The target is a RES domain-containing protein from Balneolaceae.

Target sequence: MEVFRITKSSYSRDLNGEGARRHGGRWNAVGTPMLYTSEHESLAALEVLAHISLASAPDDLALVAIHIPNPGKPRIIRPEQLPDHWRSYPASDELAEMGTQWIQSQDSLLLKVPSVLIPSEWNILINPGHPDFDTIDIREVRPFQFDDRLRN

Starting minibinder sequence: SAQERLRRQARRYFYLVAAALRGRLEEHGLSTADFPAEAQRLLERIAPEIHGMSADEAKEAVLDEILAWFERYMARERRRQQ

Backbone model:
Amino acid sequence: MEVFRITKSSYSRDLNGEGARRHGGRWNAVGTPMLYTSEHESLAALEVLAHISLASAPDDLALVAIHIPNPGKPRIIRPEQLPDHWRSYPASDELAEMGTQWIQSQDSLLLKVPSVLIPSEWNILINPGHPDFDTIDIREVRPFQFDDRLRN
Amino acid sequence: SAQERLRRQARRYFYLVAAALRGRLEEHGLSTADFPAEAQRLLERIAPEIHGMSADEAKEAVLDEILAWFERYMARERRRQQ
């Protein structure tokens, strides 16, 4: 199984979920490490675009392709299991509690969650504290540039 | 002018998002034949609506509009594939 993360080049080798631990996220409380990835490169790109400013032209991004040799049976949260406001911005604390409880449970290496941007598609959350975490590896790190070929 | 700069930034942002969304259609094996023309018409509708907005407001408006349009576009293309 291969998953994708787009992040600043300086953090491209960091798989430990420290950014999420420090700042919190939609699916984790502050203090809980979690590694956020996407099923597809273009979904990862869209997730970054959702969080940049209009004036931003980031040029220090890297695409990280992560190989997961033993994904096991991922836990899946479907949109139907979520409160009606699950797509809101700013993010609901309820989602962060759900993801944090999953981390603490050690239930699975992976949690599949719907993308708030395209709910029929999956982001893949990885538990850095899971026994199988050390089996994942970086397959590739390369510079990332956004594509604007529809322009013109 | 500040409004001209805002409009250029919003147009660039719109097309970055649109290209990523087109990639989502391709991954699902859905047609992209109508996508460029419909995206351009959507941008033409959005562009006057951001007048007087802050950069943050304009970004959120553009993102919300293209995502809402994209959900309808994807649903239509899935029906055509059936």

Every structure and binding outcome described here comes from computation rather than experiment.

## Mutant 1: E71M

Predicted engagement of the target by the E71M mutant falls sharply relative to the starting design, the first reference. In binder helix 3, E71 forms a salt bridge with target R87, whereas methionine finds no stable partner. The binder shifts and loses packing against target H40, I52 and E121, suggesting that the charge pair helps position it.

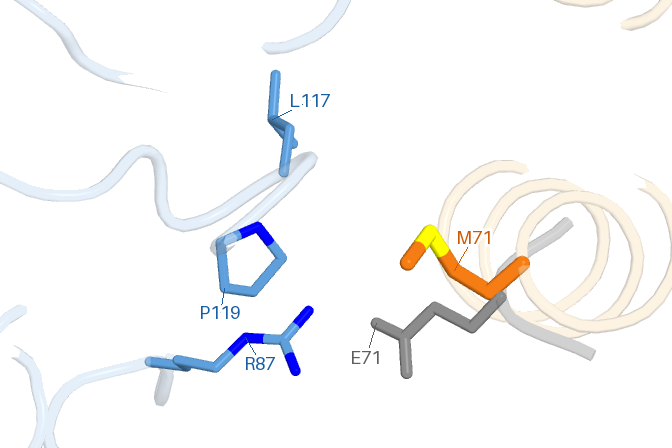
E71M, with the old side chain in gray, the new one in orange, and target R87, L117 and P119 in blue. Throughout, dashed lines are the polar contacts of just the one model drawn; the text goes by what most predictions agree on, which may be fewer bonds.

## Mutant 2: R11M

The helix 1 mutation R11M weakens predicted binding. Binder R11 lies near the like-charged target R151, and methionine makes no lasting contact. Removing an apparent repulsion might be expected to help, so the contacts do not explain the loss.

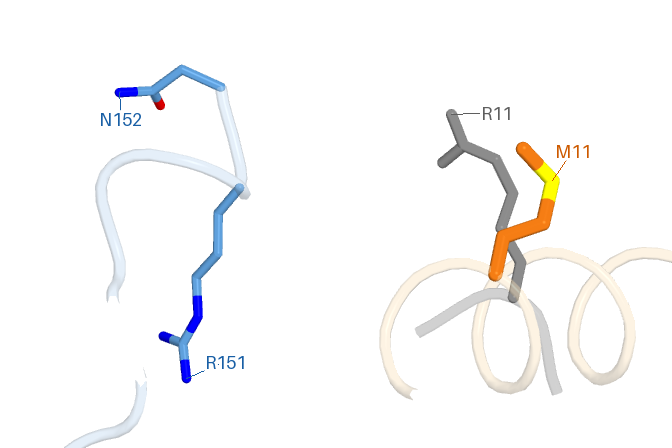
R11M beside target R151 and N152.

## Mutant 3: L16N

With L16N, computed affinity roughly holds, and the reference stays. In helix 1, L16 rests against target L49, F146 and D148. Asparagine keeps L49 and F146 but trades D148 for D147, hydrogen bonding to its backbone. That bond may offset the loss of hydrophobic surface.

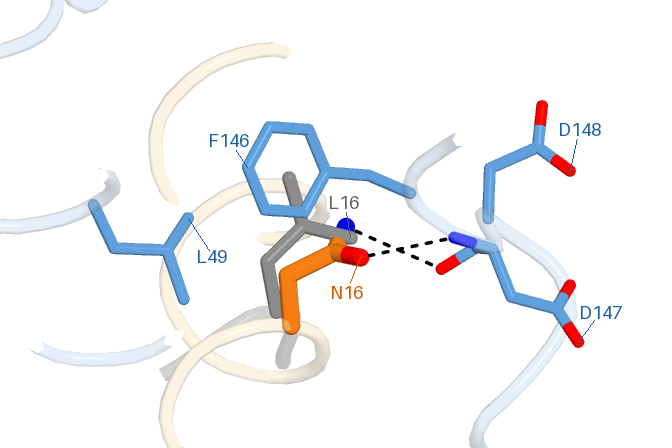
L16N with target L49, F146, D147 and D148.

## Mutant 4: R11M+A58D

R11M+A58D leaves the binder's modelled hold far looser than that of the reference. The mutant cannot be placed reliably on the target, so its contacts are unknown. R11M alone costs less, which implicates A58D: helix 3 residue A58 grazes target L54, and a carboxylate may be poorly tolerated beside that leucine.

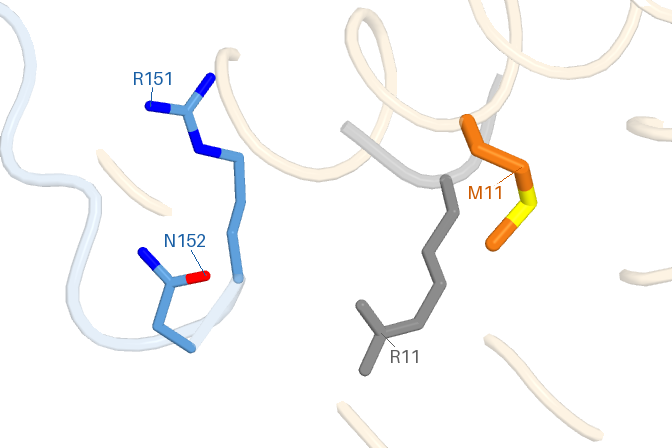
R11M, from R11M+A58D, with target R151 and N152.

## Mutant 5: R11K

Predicted engagement by the R11K mutant is essentially unchanged, and the mutation is not retained. Lysine only brushes target R151, the original arginine's neighbor, and binder Y13 loses contact with target I52. Since lysine is tolerated and methionine is not, a charged, water-compatible side chain may suit this position.

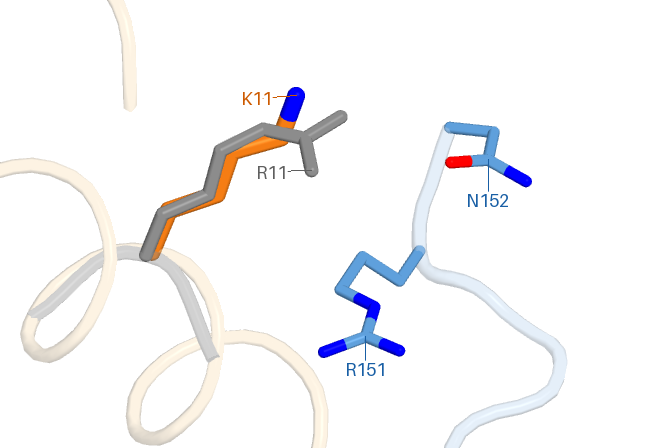
R11K near target R151 and N152.

## Mutant 6: K59R+F70N

The helix 3 pair K59R+F70N weakens computed binding. Binder K59 hydrogen bonds to the backbone of target A50 and I52 and lies against L54; arginine keeps all but the I52 bond. Asparagine at 70 gives up the phenylalanine's hydrophobic contact with target I118. Elsewhere, hydrogen bonding to target S42 passes from binder R24 to E27. Neither mutation can be singled out as the cause.

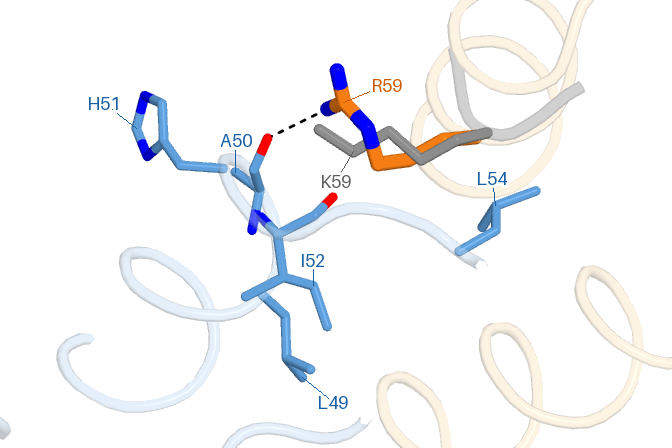
K59R with target L49, A50, H51, I52 and L54.

## Mutant 7: H28K

As a result of H28K, predicted affinity increases, and this mutant becomes the reference. In helix 1, H28 lies against target E121 and hydrogen bonds to it. Lysine preserves the packing and forms a salt bridge. Its full positive charge probably complements the glutamate better than a largely neutral histidine, outweighing the lost contact between binder Y13 and target I52.

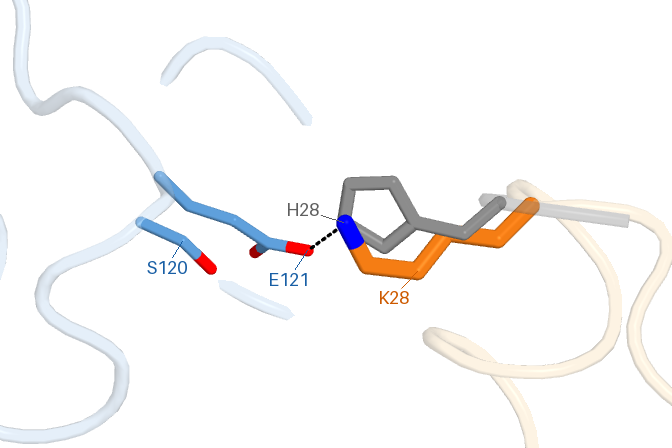
H28K beside target S120 and E121.

## Mutant 8: L21I

L21I leaves the predicted hold much looser than in the H28K reference. Helix 1 residue L21 sits against target L46, which isoleucine scarcely reaches. Binder K28 also loses its packing with target E121, although binder Y13 regains target I52. Leucine and isoleucine are similarly hydrophobic, so shape is the likely issue, with isoleucine branching closer to the backbone.

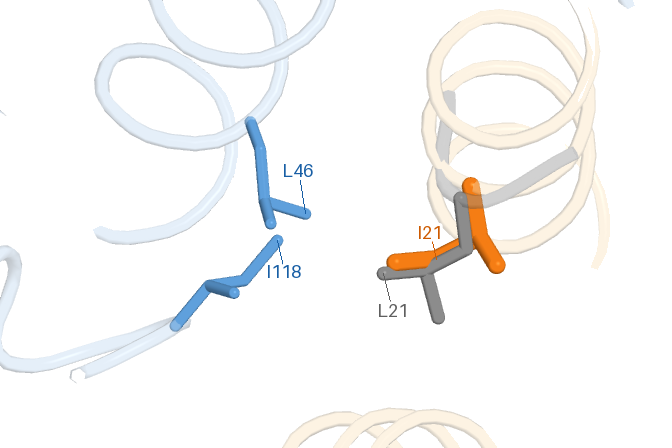
L21I with target L46 and I118.

## Mutant 9: K28Y+L63F

Modelled engagement by the K28Y+L63F mutant declines. Tyrosine still contacts target E121, but a hydrogen bond replaces the salt bridge. In helix 3, F63 keeps the leucine's contact with target A50 and adds L117. Loss of the charge pair is a plausible cause, though the two effects are not separated.

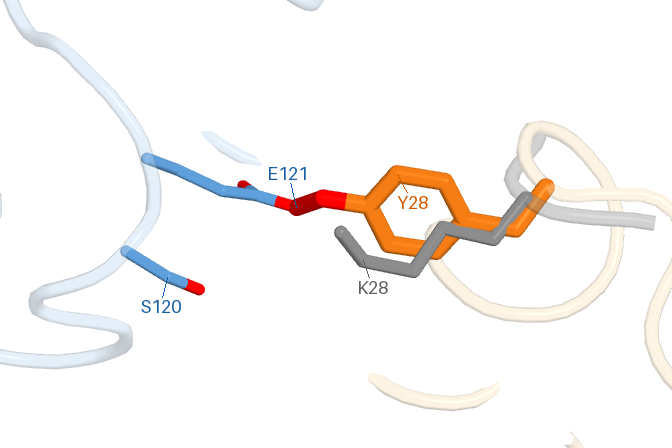
K28Y next to target S120 and E121.

## Mutant 10: L16I+K28Y

The helix 1 pair L16I+K28Y weakens predicted binding. Isoleucine retains the leucine's contacts with target L49, F146 and D148, while tyrosine again exchanges the salt bridge to target E121 for a hydrogen bond. Binder R24 also loses target L43. Mutants 9 and 10 share K28Y, which points to that mutation without isolating it.

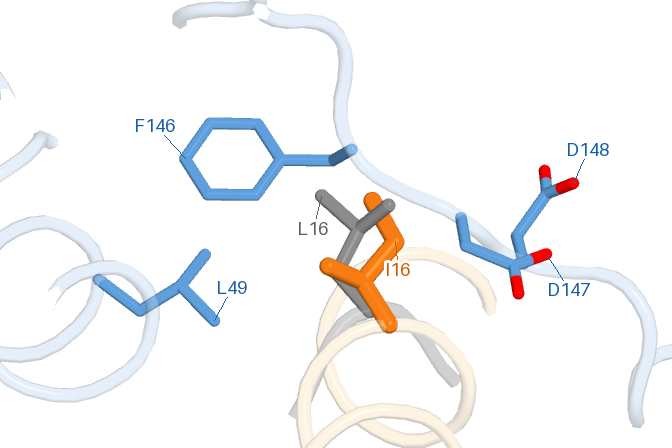
L16I among target L49, F146, D147 and D148.

## Mutant 11: R11F+K28L

As a result of R11F+K28L, computed affinity decreases. Phenylalanine loses the arginine's marginal contact with target R151, and leucine only skims target E121, with no charge to pair with it. A new hydrogen bond from binder E27 to target S42 does not compensate. Earlier mutants suggest that either mutation could contribute.

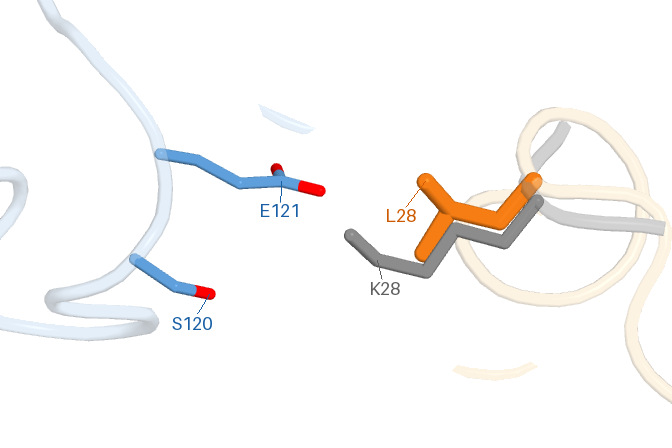
K28L with target S120 and E121.

## Mutant 12: F70L

F70L loosens the modelled hold relative to the reference. There, helix 3 residue F70 makes only glancing contact with target I118, whereas leucine packs against it. The local contacts therefore do not explain the decline, although binder L16 separates from target F146 elsewhere.

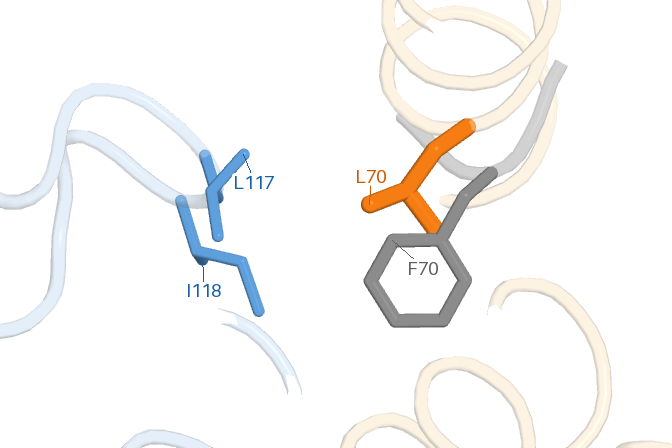
F70L beside target L117 and I118.

## Mutant 13: R24I+Q40E

Predicted engagement by the R24I+Q40E mutant strengthens, and both mutations join H28K in the new reference. In helix 1, R24 hydrogen bonds to target H40 and S42, forms a salt bridge with E121, and also contacts L43 and I118. Isoleucine keeps only packing against S42 and E121. In helix 2, E40 lightly touches target L150, where glutamine has no persistent contact.

Binder E27 gains hydrogen bonds to the side chain and backbone of target S42, and binder Y15 gains contact with target D148. A compact hydrophobic residue may avoid the cost of stripping water from arginine, but neither mutation is tested alone.

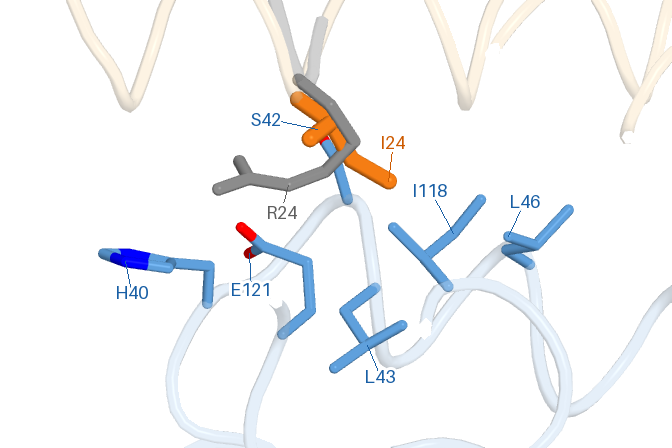
R24I with target H40, S42, L43, L46, I118 and E121.

## Mutant 14: R22K

The conservative mutation R22K leaves predicted binding about as it is and is not adopted. Helix 1 residue R22 hydrogen bonds to the backbone of target L150 and R151, while lysine merely grazes L150. New bonds from binder R12 to the backbone of target L54 and S56 may make up the difference.

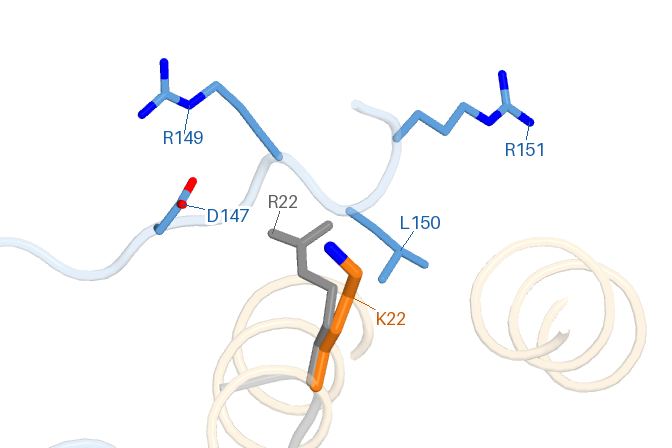
R22K near target D147, R149, L150 and R151.

## Mutant 15: Y13M

With Y13M, computed affinity stays about level, and the reference stands. Methionine preserves this helix 1 position's packing against target L49 and L54 but loses the tyrosine's hydrogen bond to the L49 backbone. Binder K59 now bonds to that backbone and binder R12 to that of target S56, while binder A55 loses target L54. Hydrophobic coverage may suffice when other residues supply the polar contacts.

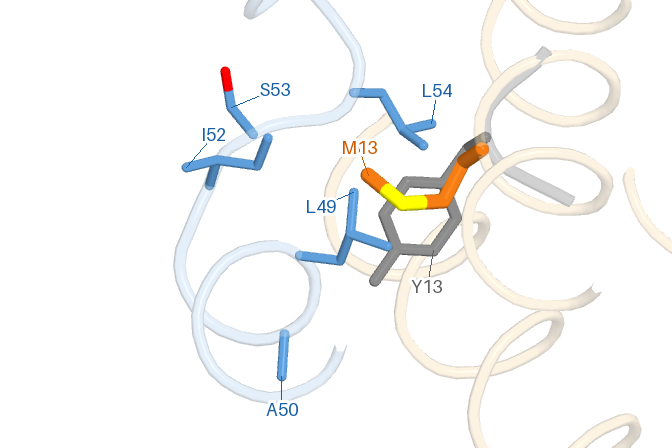
Y13M with target L49, A50, I52, S53 and L54.

## Mutant 16: L63I+R78K

L63I+R78K leaves the predicted hold much as it was, and neither helix 3 mutation is kept. Isoleucine meets target A50 as leucine does. Binder R78 skims target S120 and E121, and lysine skims only S120. Such small changes are consistent with the neutral result.

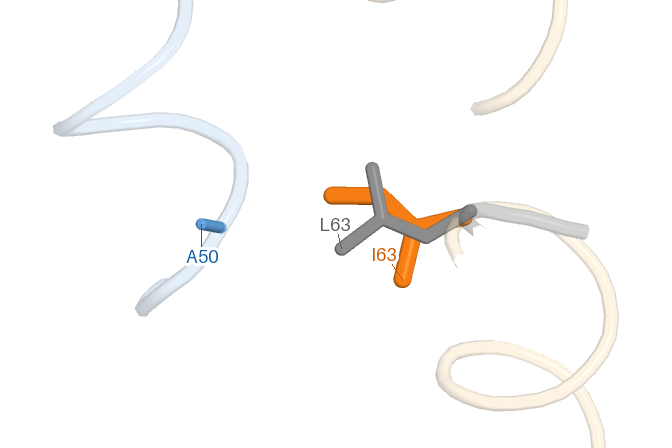
L63I beside target A50.

## Mutant 17: L21Y

Modelled engagement by the L21Y mutant drops steeply. Tyrosine leaves the leucine's partner, target L46, for I118. Binder Y15 and L16 both lose target D148, and binder I24 loses target E121. The ring is probably too large for the site; together with L21I, this suggests a close steric fit around leucine.

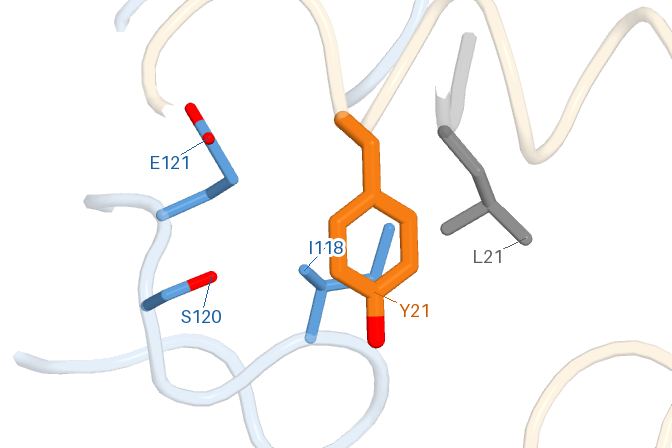
L21Y with target I118, S120 and E121, the old binder superimposed on the new pose.

## Mutant 18: L63K

The helix 3 mutation L63K has little effect on predicted binding and is not carried forward. Lysine keeps the leucine's contact with target A50, presumably through its aliphatic stem, with the charged tip free to reach solvent.

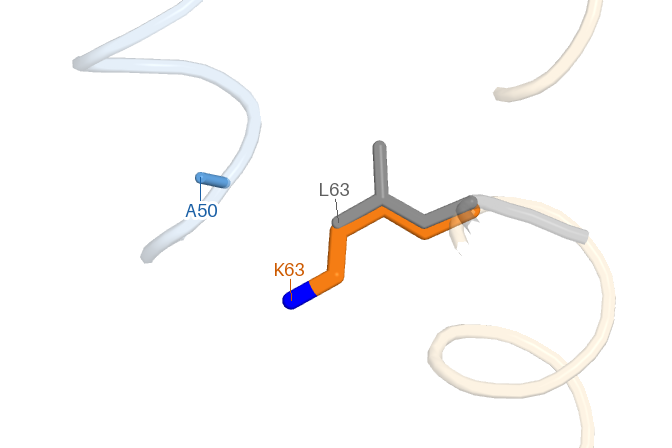
L63K next to target A50.

## Mutant 19: A10D+A18L

As a result of A10D+A18L, predicted affinity decreases. In helix 1, aspartate loses the slight contact of A10 with target L54, while L18 presses against target L150, which alanine only brushes. Binder Q9 loses target A55, and binder Y15 loses target D148 and L150. Charge near L54 or crowding around L150 could be responsible.

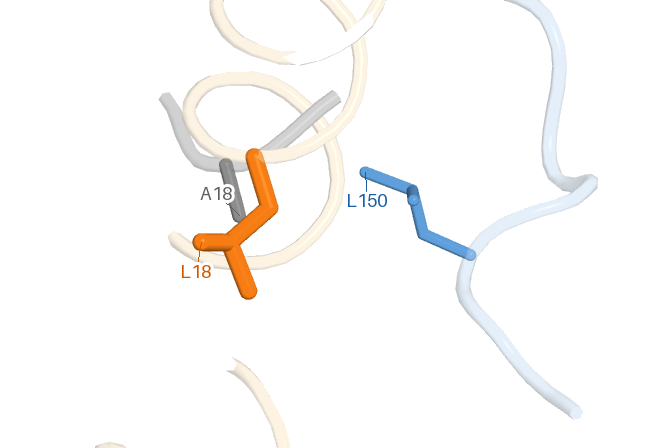
A18L with target L150.

## Final design

The best design is mutant 13, R24I+H28K+Q40E relative to the start. It is predicted to bind far better than the starting design, and its interface is modelled with confidence.

Final sequence: SAQERLRRQARRYFYLVAAALRGILEEKGLSTADFPAEAERLLERIAPEIHGMSADEAKEAVLDEILAWFERYMARERRRQQ

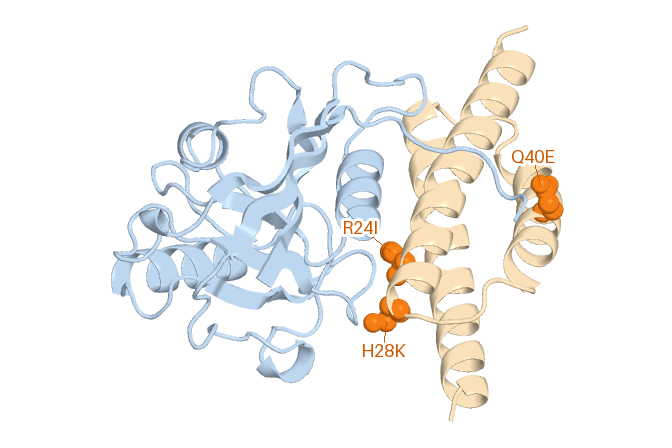
The final complex, with the target in pale blue, the binder in pale orange, and the R24I, H28K and Q40E side chains as orange spheres.

## What the target wants from a binder

The predictions favor a hydrophobic helix 1 face, with binder Y13, L16, V17, A20 and L21 covering target L46, L49, L54 and F146. Position 21 strongly prefers leucine to isoleucine or tyrosine, whereas 13 accepts methionine and 16 asparagine. Further along, the favored arrangement pairs binder K28 with target E121 and binder E27 with target S42; I24 and E40 are supported only in combination.

In helix 3, the preferred design keeps K59 bonded to the target backbone at A50 and I52, and L67 and F70 near target L117 and I118. Position 63 tolerates isoleucine or lysine. Binder E71 is worth retaining, given its importance in the starting design, although its salt bridge is not among the final contacts.

The predictions argue against replacing binder L21 or F70 and against a hydrophobic residue at 11. Less certainly, because the evidence comes mainly from paired mutations, they disfavor an uncharged residue at 28 and aspartate at 10 or 58, beside target L54.